# Designing a minibinder for a STAS domain protein

The target is a STAS domain-containing protein from Priestia megaterium.

Target sequence: MNEAFDRMIELFTLYYGQVSEAQSQAQKMLISELSTPVISISDTVGVLPLIGQVDDYKNSDFAKKVMLQAKELNLSCLIIDLSGAPSIDTMMTNELFQVIKMLDLLGIDTTITGIRPEIALTAVQLGIDMSKLKTYGKLKDAVNKLLHK

Starting binder: SLRAVKGRRDELIAERFVLRGDLNSALEEGESRAIRREIRRLQARIAEVTRMIDDLEALIAEMNN

A model of the two together, with the target as the first chain:
């Protein structure tokens, strides 16, 4: 292949790489701003469903948004559903469990549902005391337990 | 190695946590009884591995004196 052809391929590859990265960053920022969905299911119980690639929350100030929503909704309990999040990275796992700790300090109980073994292992490796955490295999069972007290 | 043993303990703790969720969602007593038996097995293994870790750390501490 001649040098002019190779040069053109390099320039197009660089250009499309920059455009594709910019589009991906804009999509992540938009999703981050729209996806703070603590959902009230009773006067005092809410659900936080984590869906998809959870690293999309990195630029969203996730912890602050969850805490503000829990206070605005006057929650005494928050169910954190991980069934839609097949993997999360170490930093997001740490932030999630920091949120759980802060909610406990505010007197808001948490229950984890649908946690996968990989995420549970990451939490253990981060030094989280798993013995103090409430958990269910399925969201529906946590909802049934908490709404029929 | 000490790192490998700690890694195994962490895996067992994580397995136990997932099984606790399964137990809380179990619909039948036979299923619940089987899950409780597995949790007890994991608890015993975690205790064994924890003792191995403690023994190894104590040995390392003695070697550094």
């Amino acid at each position: 292949m001649n040098e002019a052809f190779d040069r053109m391929i390099e320039l197009f590859t660089l250009y499309y790489g920059q455009v594709s990265e910019a589009q991906s960053q804009a999509q992540k920022m938009l999703i981050s701003e729209l996806s703070t969905p603590v959902i009230s299911i009773s006067d005092t119980v809410g659900v936080l469903p984590l869906i998809g690639q959870v690293d999309d929350y990195k630029n969203s100030d996730f912890a602050k948004k969850v805490m503000l929503q829990a206070k605005e909704l006057n929650l005494s309990c928050l169910i954190i559903d991980l069934s839609g999040a097949p993997s999360i990275d170490t930093m997001m796992t740490n932030e999630l469990f920091q949120v759980i700790k802060m909610l406990d300090l505010l007197g808001i109980d948490t229950t984890i549902t649908g946690i996968r073994p990989e995420i549970a292992l990451t939490a253990v490796q981060l030094g989280i005391d798993m013995s103090k955490l409430k958990t269910y295999g399925k969201l529906k069972d946590a909802v049934n337990k908490l709404l029929h007290k | 190695s000490l790192r490998a043993v700690k890694g195994r303990r962490d895996e067992l703790i994580a397995e136990r946590f997932v099984l606790r969720g399964d137990l809380n969602s179990a619909l039948e007593e036979g299923e619940s009884r089987a899950i409780r038996r597995e949790i007890r097995r994991l608890q015993a293994r975690i205790a064994e591995v924890t003792r191995m870790i403690d023994d190894l750390e104590a040995l390392i501490a003695e070697m550094n004196n």

All structures and binding changes here are computed by a prediction model, not measured.

## The first helix and its neighbour

Problem: The binder's Asp10, on its first helix, rests against target Val124 and Gln125. What does Asp10→Ile do?

Solution: Computed binding goes down sharply, and the starting design stays. The model cannot place this candidate reliably on the target. Isoleucine might seem a natural partner for a valine, but there are no dependable contacts to explain the result.

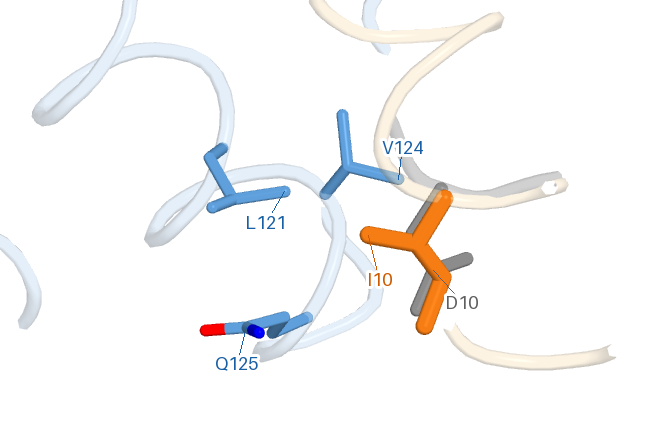
Asp10→Ile, with the old side chain in gray, the new one in orange, and target Leu121, Val124 and Gln125 in blue. Dashes in these pictures mark polar contacts in a single prediction; a bond that most other predictions lack is treated as absent in the text.

Problem: Binder Val18 touches target Pro117, while binder Ser25 hydrogen-bonds to target Asp141 and the backbone of Gly137 and Lys138. How does Val18→Leu/Ser25→Asp fare?

Solution: It is a better predicted binder and becomes the best design so far. Leu18 reaches target Ile115 and Ala120 as well as Pro117. Asp25 keeps the backbone bonds but now lies against the like-charged Asp141 without bonding to it. Leucine's wider nonpolar contact may outweigh that repulsion, though neither swap is tested alone.

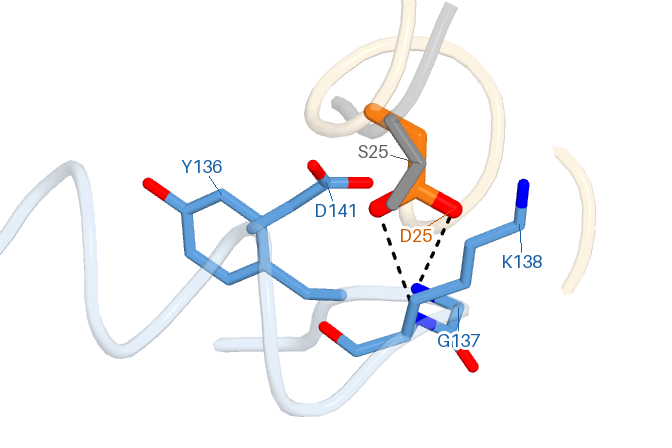
Ser25→Asp beside target Tyr136, Gly137, Lys138 and Asp141.

Problem: Ile35, on the binder's second helix, has no lasting contact with the target. What follows from Ile35→Val?

Solution: Predicted affinity increases greatly, and the swap joins Leu18 and Asp25 in the best design so far. Val35 also stays clear of the target, but binder Glu28 now meets target Asp141, Asn144 and Lys145, while Leu18 leaves target Ala120. The effect is probably indirect: a smaller side chain may let the binder settle differently, bringing the end of its first helix into reach.

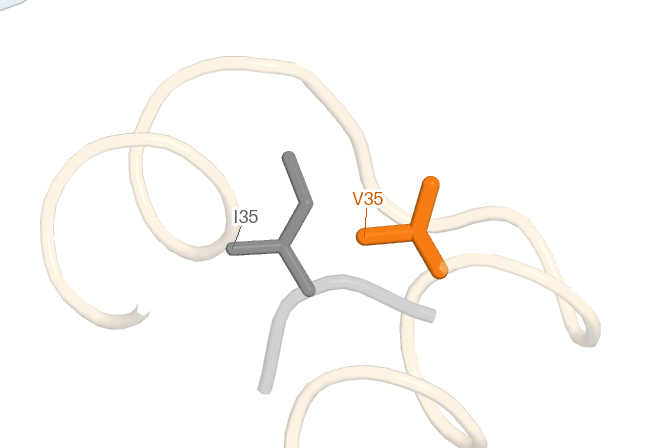
Ile35→Val, with the old binder laid onto the new pose and no target residue near enough to draw.

## Along the binding face

Problem: Binder Glu11 lies against target Leu121, and binder Asp25 bonds to the backbone of target Gly137 and Lys138, next to Asp141. What happens with Glu11→Phe/Asp25→Asn?

Solution: This candidate is a far poorer predicted binder and is set aside. Asn25 keeps the backbone bonds and removes the like-charge pairing, but Phe11 only grazes Leu121. Binder Glu28 also loses target Asn144, and binder Glu29 loses target Asp141. Either swap could be shifting the helix, so relieving an apparent repulsion is no guarantee of a gain.

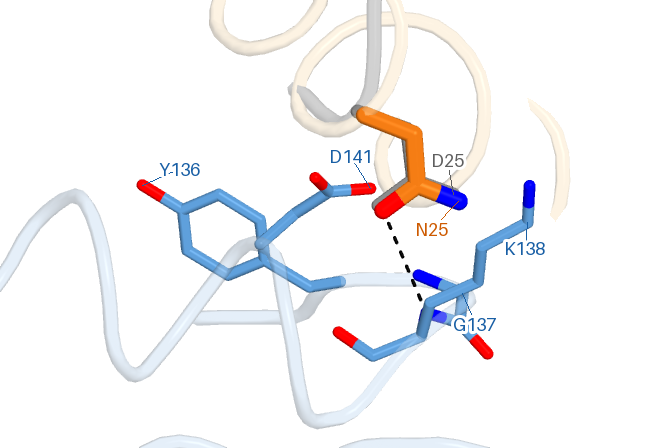
Asp25→Asn near target Gly137, Lys138 and Asp141.

Problem: Binder Asp25 holds the backbone of target Gly137 and Lys138. A turn along, Glu29 forms a salt bridge with that lysine and touches target Asp141. What comes of Asp25→Tyr/Glu29→Trp?

Solution: Predicted affinity decreases steeply, and neither swap is kept. No trustworthy bound arrangement emerges. Tryptophan cannot make the salt bridge, and the large rings may crowd the target loop, but their separate effects are unknown.

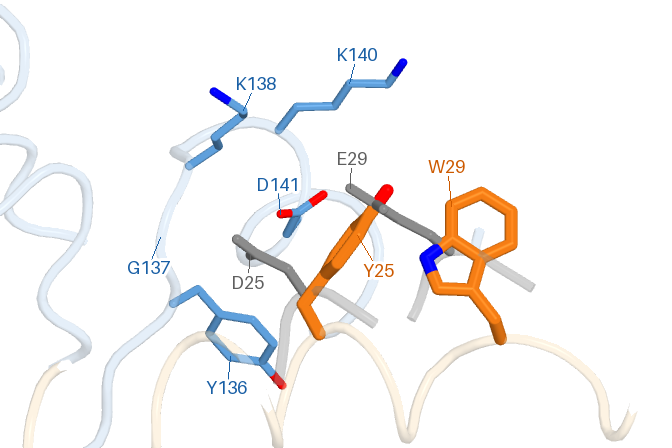
Asp25→Tyr/Glu29→Trp with target Gly137, Lys138, Lys140 and Asp141.

Problem: Binder Ile13 sits against target Val124 and Met130. How does Ile13→Pro compare with the best design so far?

Solution: The swap is expected to reduce affinity, so Ile13 stays. Pro13 touches Val124 but not Met130, and binder Glu11 parts from target Leu121. Proline has less reach and lacks the backbone NH that a helix uses for hydrogen bonding, so it may both shrink the contact and distort the helix.

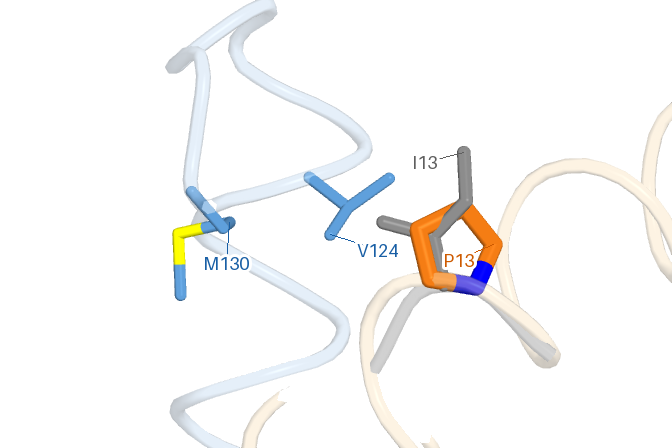
Ile13→Pro facing target Val124 and Met130.

Problem: Binder Phe17 nestles among target Ile115, Met130, Leu133 and Thr135, while binder Glu28 meets target Asp141, Asn144 and Lys145. What does Phe17→Thr/Glu28→Tyr do?

Solution: Computed binding goes down a long way, and the pair is dropped. Tyr28 keeps the glutamate's partners, but Thr17 reaches only Met130. Binder Gly21 gains a backbone hydrogen bond to Thr135, while binder Arg20 loses its bonds to the target backbone and Glu11 leaves target Leu121. An underfilled hydrophobic pocket is the likeliest cause, although the tyrosine may contribute.

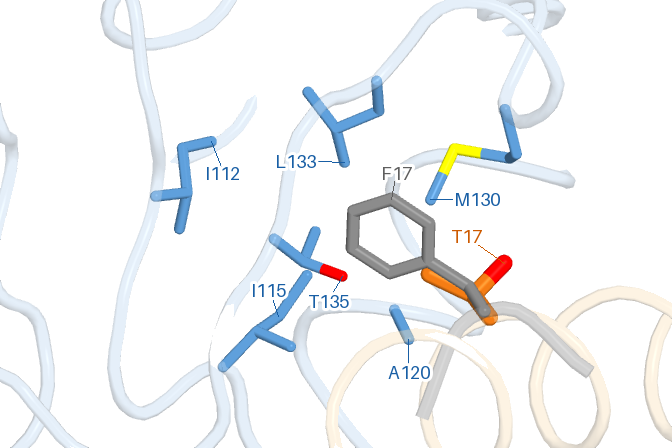
Phe17→Thr among target Ile115, Met130, Leu133 and Thr135.

Problem: The methyl group of binder Ala14 faces target Ala120 and Leu121. What is the effect of Ala14→Tyr?

Solution: The candidate is a much poorer predicted binder, and alanine remains. The model finds no convincing way to dock it. The binder and target helices probably approach too closely here to admit an aromatic ring.

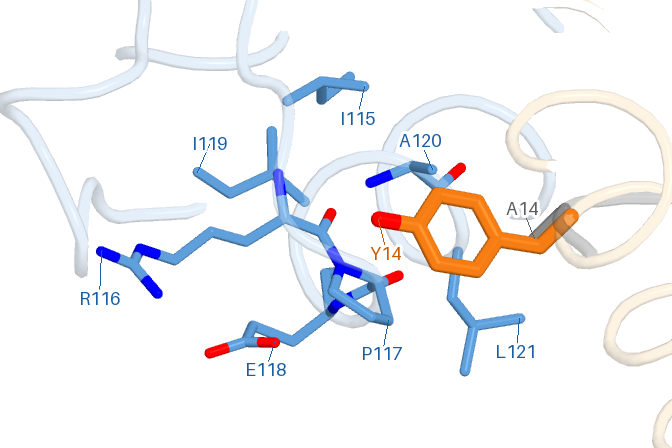
Ala14→Tyr laid onto the earlier design's pose, near target Pro117, Ala120 and Leu121.

Problem: Leu27, on the binder's first helix, makes no consistent contact with the target. How does Leu27→Lys fare?

Solution: Predicted affinity is about the same, and the swap is not adopted. Lys27 does not engage the target either, which may be why the added charge is tolerated. Binder Glu28 loses target Asn144 at no evident cost.

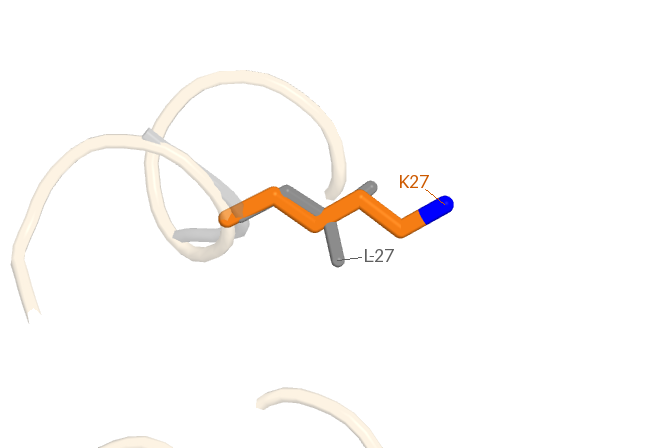
Leu27→Lys, with no target residue close enough to show.

## The middle of the first helix

Problem: Binder Phe17 contacts target Ile115, Met130, Leu133 and Thr135, and binder Gly21 makes a backbone-to-backbone hydrogen bond with target Gly137. What happens with Phe17→Val/Gly21→Lys?

Solution: Computed binding goes down, leaving the best design so far unchanged. Lys21 lies along target Thr135, Tyr136 and Gly137 without the backbone bond, and Val17 retains only Met130. As with threonine at 17, binder Glu11 loses its contact and Arg20 its hydrogen bonds. The repeated pattern suggests that a short, branched side chain cannot replace the ring, though neither candidate isolates that swap.

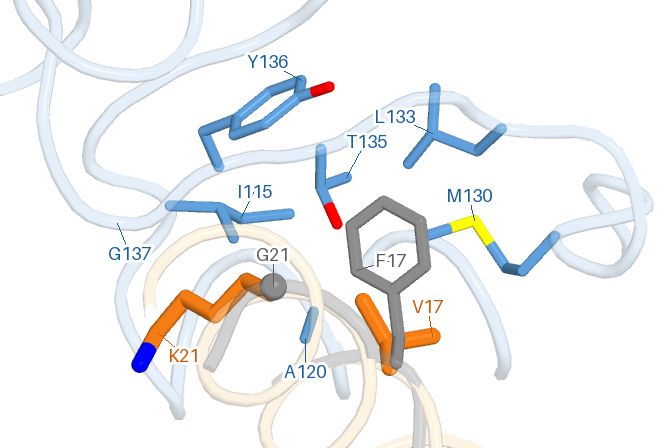
Phe17→Val/Gly21→Lys with target Ile115, Met130, Leu133, Thr135 and Gly137.

Problem: Binder Arg20 hydrogen-bonds to the backbone of target Met130 and Leu133. What follows from Arg20→Asn?

Solution: Computed binding holds roughly level, and arginine is retained. Asn20 loses those bonds and merely brushes target Thr135. The bonds may add little net stability, perhaps because water can satisfy the same backbone groups.

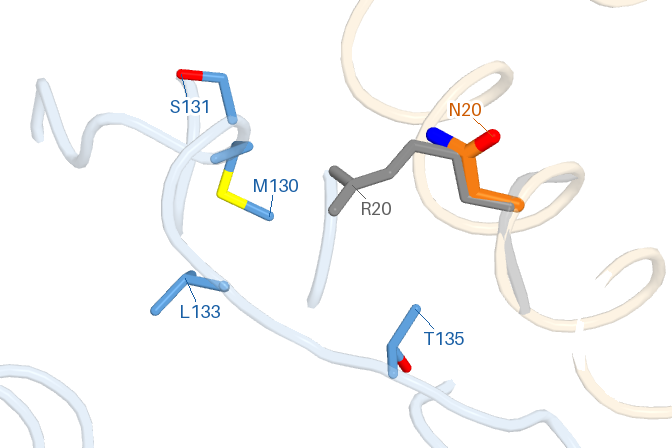
Arg20→Asn beside target Met130, Ser131, Leu133 and Thr135.

Problem: Binder Ala14 touches target Ala120 and Leu121. What does Ala14→Phe do?

Solution: It is expected to reduce affinity severely and is not kept. As with tyrosine, the binder's placement becomes uncertain. Phenylalanine lacks tyrosine's hydroxyl, so the shared difficulty appears to be the bulk of the ring.

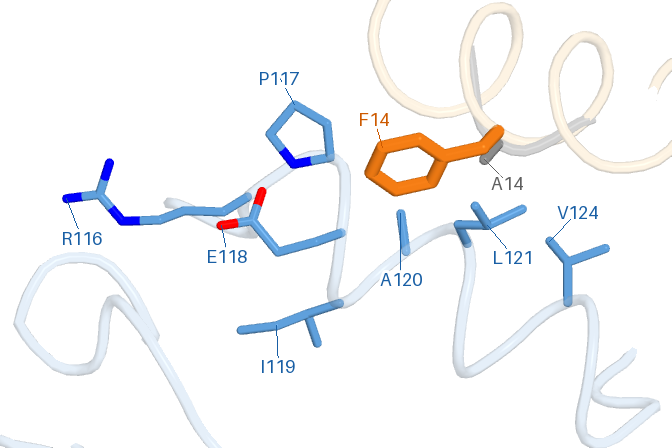
Ala14→Phe laid onto the earlier design's pose, near target Pro117, Ala120, Leu121 and Val124.

## The edges and centre of the interface

Problem: Binder Glu28 leans on target Asp141, Asn144 and Lys145. How does Glu28→Asn compare?

Solution: Predicted affinity decreases greatly, so Glu28 stays. Asn28 makes no sustained contact, and neighbouring Glu29 loses both its salt bridge to target Lys138 and its contact with Asp141. Binder Leu18 regains target Ala120. This largely reverses the contact changes that came with Ile35→Val, suggesting that glutamate's reach, and possibly its charge, helps seat this end of the helix.

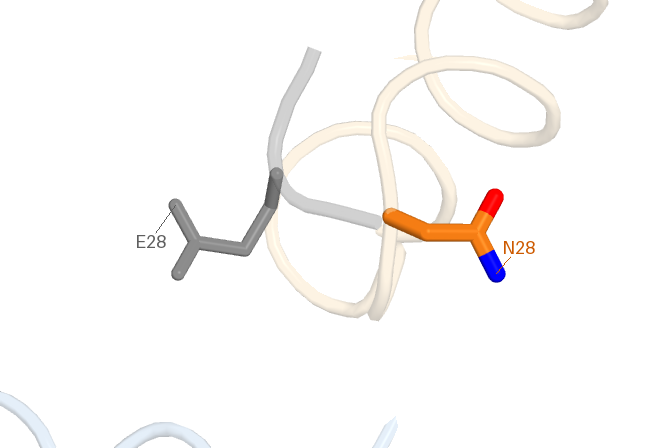
Glu28→Asn, with the old binder laid onto the new pose and no target residue within drawing range.

Problem: Binder Glu11 touches target Leu121, and binder Leu18 touches target Ile115 and Pro117. What comes of Glu11→Leu/Leu18→Glu?

Solution: The result is a poorer predicted binder and is not carried forward. Leu11 maintains the Leu121 contact, while Glu18 keeps Pro117 but loses Ile115. A carboxylate probably suits this nonpolar patch less well than leucine, though the swap at 11 could also matter.

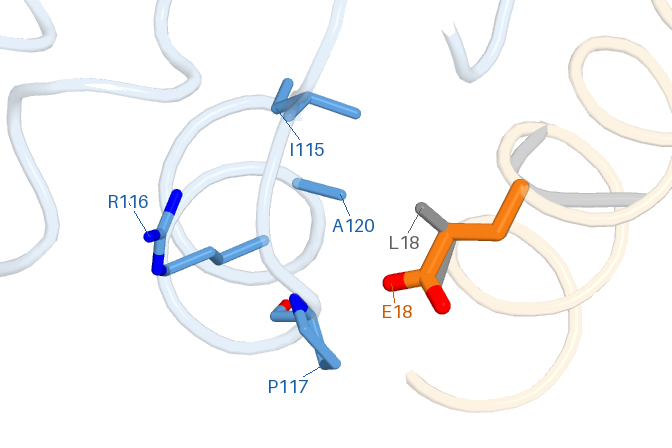
Leu18→Glu next to target Ile115, Arg116, Pro117 and Ala120.

Problem: Binder Ala14 meets target Ala120 and Leu121, and a turn away Leu18 meets target Ile115 and Pro117. How does Ala14→Leu/Leu18→Tyr fare?

Solution: Computed binding goes down sharply, and both swaps are discarded. Leu14 keeps alanine's partners. Tyr18 touches target Ile115, Pro117 and Ala120 and hydrogen-bonds to the backbone of Ile115 and Arg116, while binder Arg20 gains target Ser131. However, binder Gly21 loses its bond to target Gly137, and binder Glu11 leaves Leu121. The added bulk may lever the helix out of position despite the new contacts.

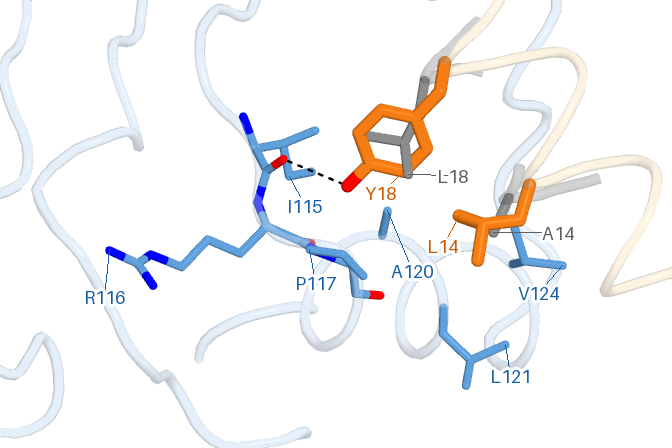
Ala14→Leu/Leu18→Tyr against target Ile115, Arg116, Pro117, Ala120 and Leu121.

Problem: Binder Ala14 faces target Ala120 and Leu121, while binder Arg20 bonds to the backbone of target Met130 and Leu133. What happens with Ala14→Lys/Arg20→Gln?

Solution: This is a far poorer predicted binder, and the best design so far stands. Lys14 adds target Pro117 to alanine's contacts, and Gln20 only skims target Thr135. Binder Leu18 loses target Ile115, and binder Gly21 loses its bond to target Gly137. Since asparagine is tolerated at 20, the longer side chain at 14 is the likelier cause.

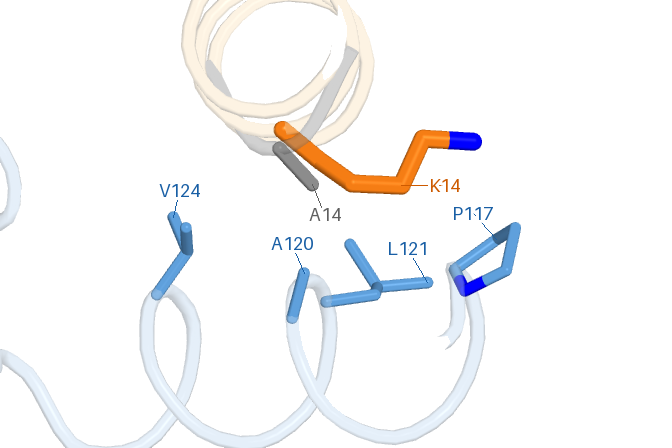
Ala14→Lys with target Pro117, Ala120, Leu121 and Val124.

Problem: Binder Arg20 donates hydrogen bonds to the target backbone at Met130 and Leu133. What is the effect of Arg20→Lys?

Solution: Predicted affinity is essentially unchanged, and Arg20 remains. Lys20 keeps the positive charge but gives up the bonds, making only glancing contact with target Thr135. Together with the asparagine result, this suggests that neither the bonds nor the charge is essential.

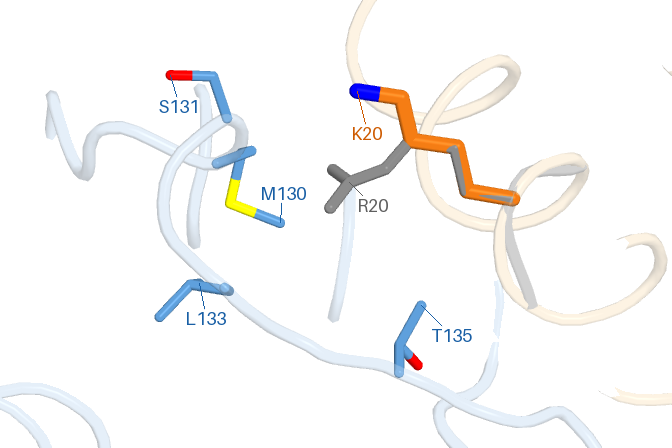
Arg20→Lys near target Met130, Ser131, Leu133 and Thr135.

## The whole interface

The best design overall carries Val18→Leu/Ser25→Asp/Ile35→Val. It is a far better predicted binder than the start, with a confidently modelled interface.

Final binder: SLRAVKGRRDELIAERFLLRGDLNDALEEGESRAVRREIRRLQARIAEVTRMIDDLEALIAEMNN

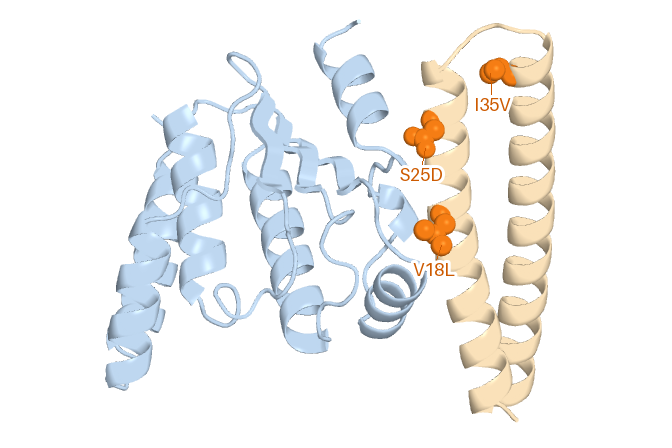
The final complex, with the target in pale blue, the binder in pale orange and the side chains that differ from the start as orange spheres.

The predictions favor a binder whose first helix presents a closely fitted nonpolar face. It has an aromatic Phe17 among target Ile115, Met130, Leu133 and Thr135, flanked by aliphatic Ile13 and Leu18, and a small Ala14 opposite target Ala120 and Leu121. The evidence for positions 17 and 18 comes only from paired swaps.

Around that face they favor polar contacts. Binder Gly21, Asn24 and Asp25 hydrogen-bond to the backbone of the target loop from Thr135 to Lys138. Binder Glu28 reaches target Asp141, Asn144 and Lys145, apparently helped by the binder's Val35, and binder Glu29 pairs with target Lys138. Binder positions 20 and 27 tolerate the single swaps tried.

The predictions argue against enlarging binder position 14, putting proline at 13, isoleucine at 10 or asparagine at 28. With less certainty, they also argue against shrinking 17, placing an acid at 18, or putting large rings at 25 and 29 together.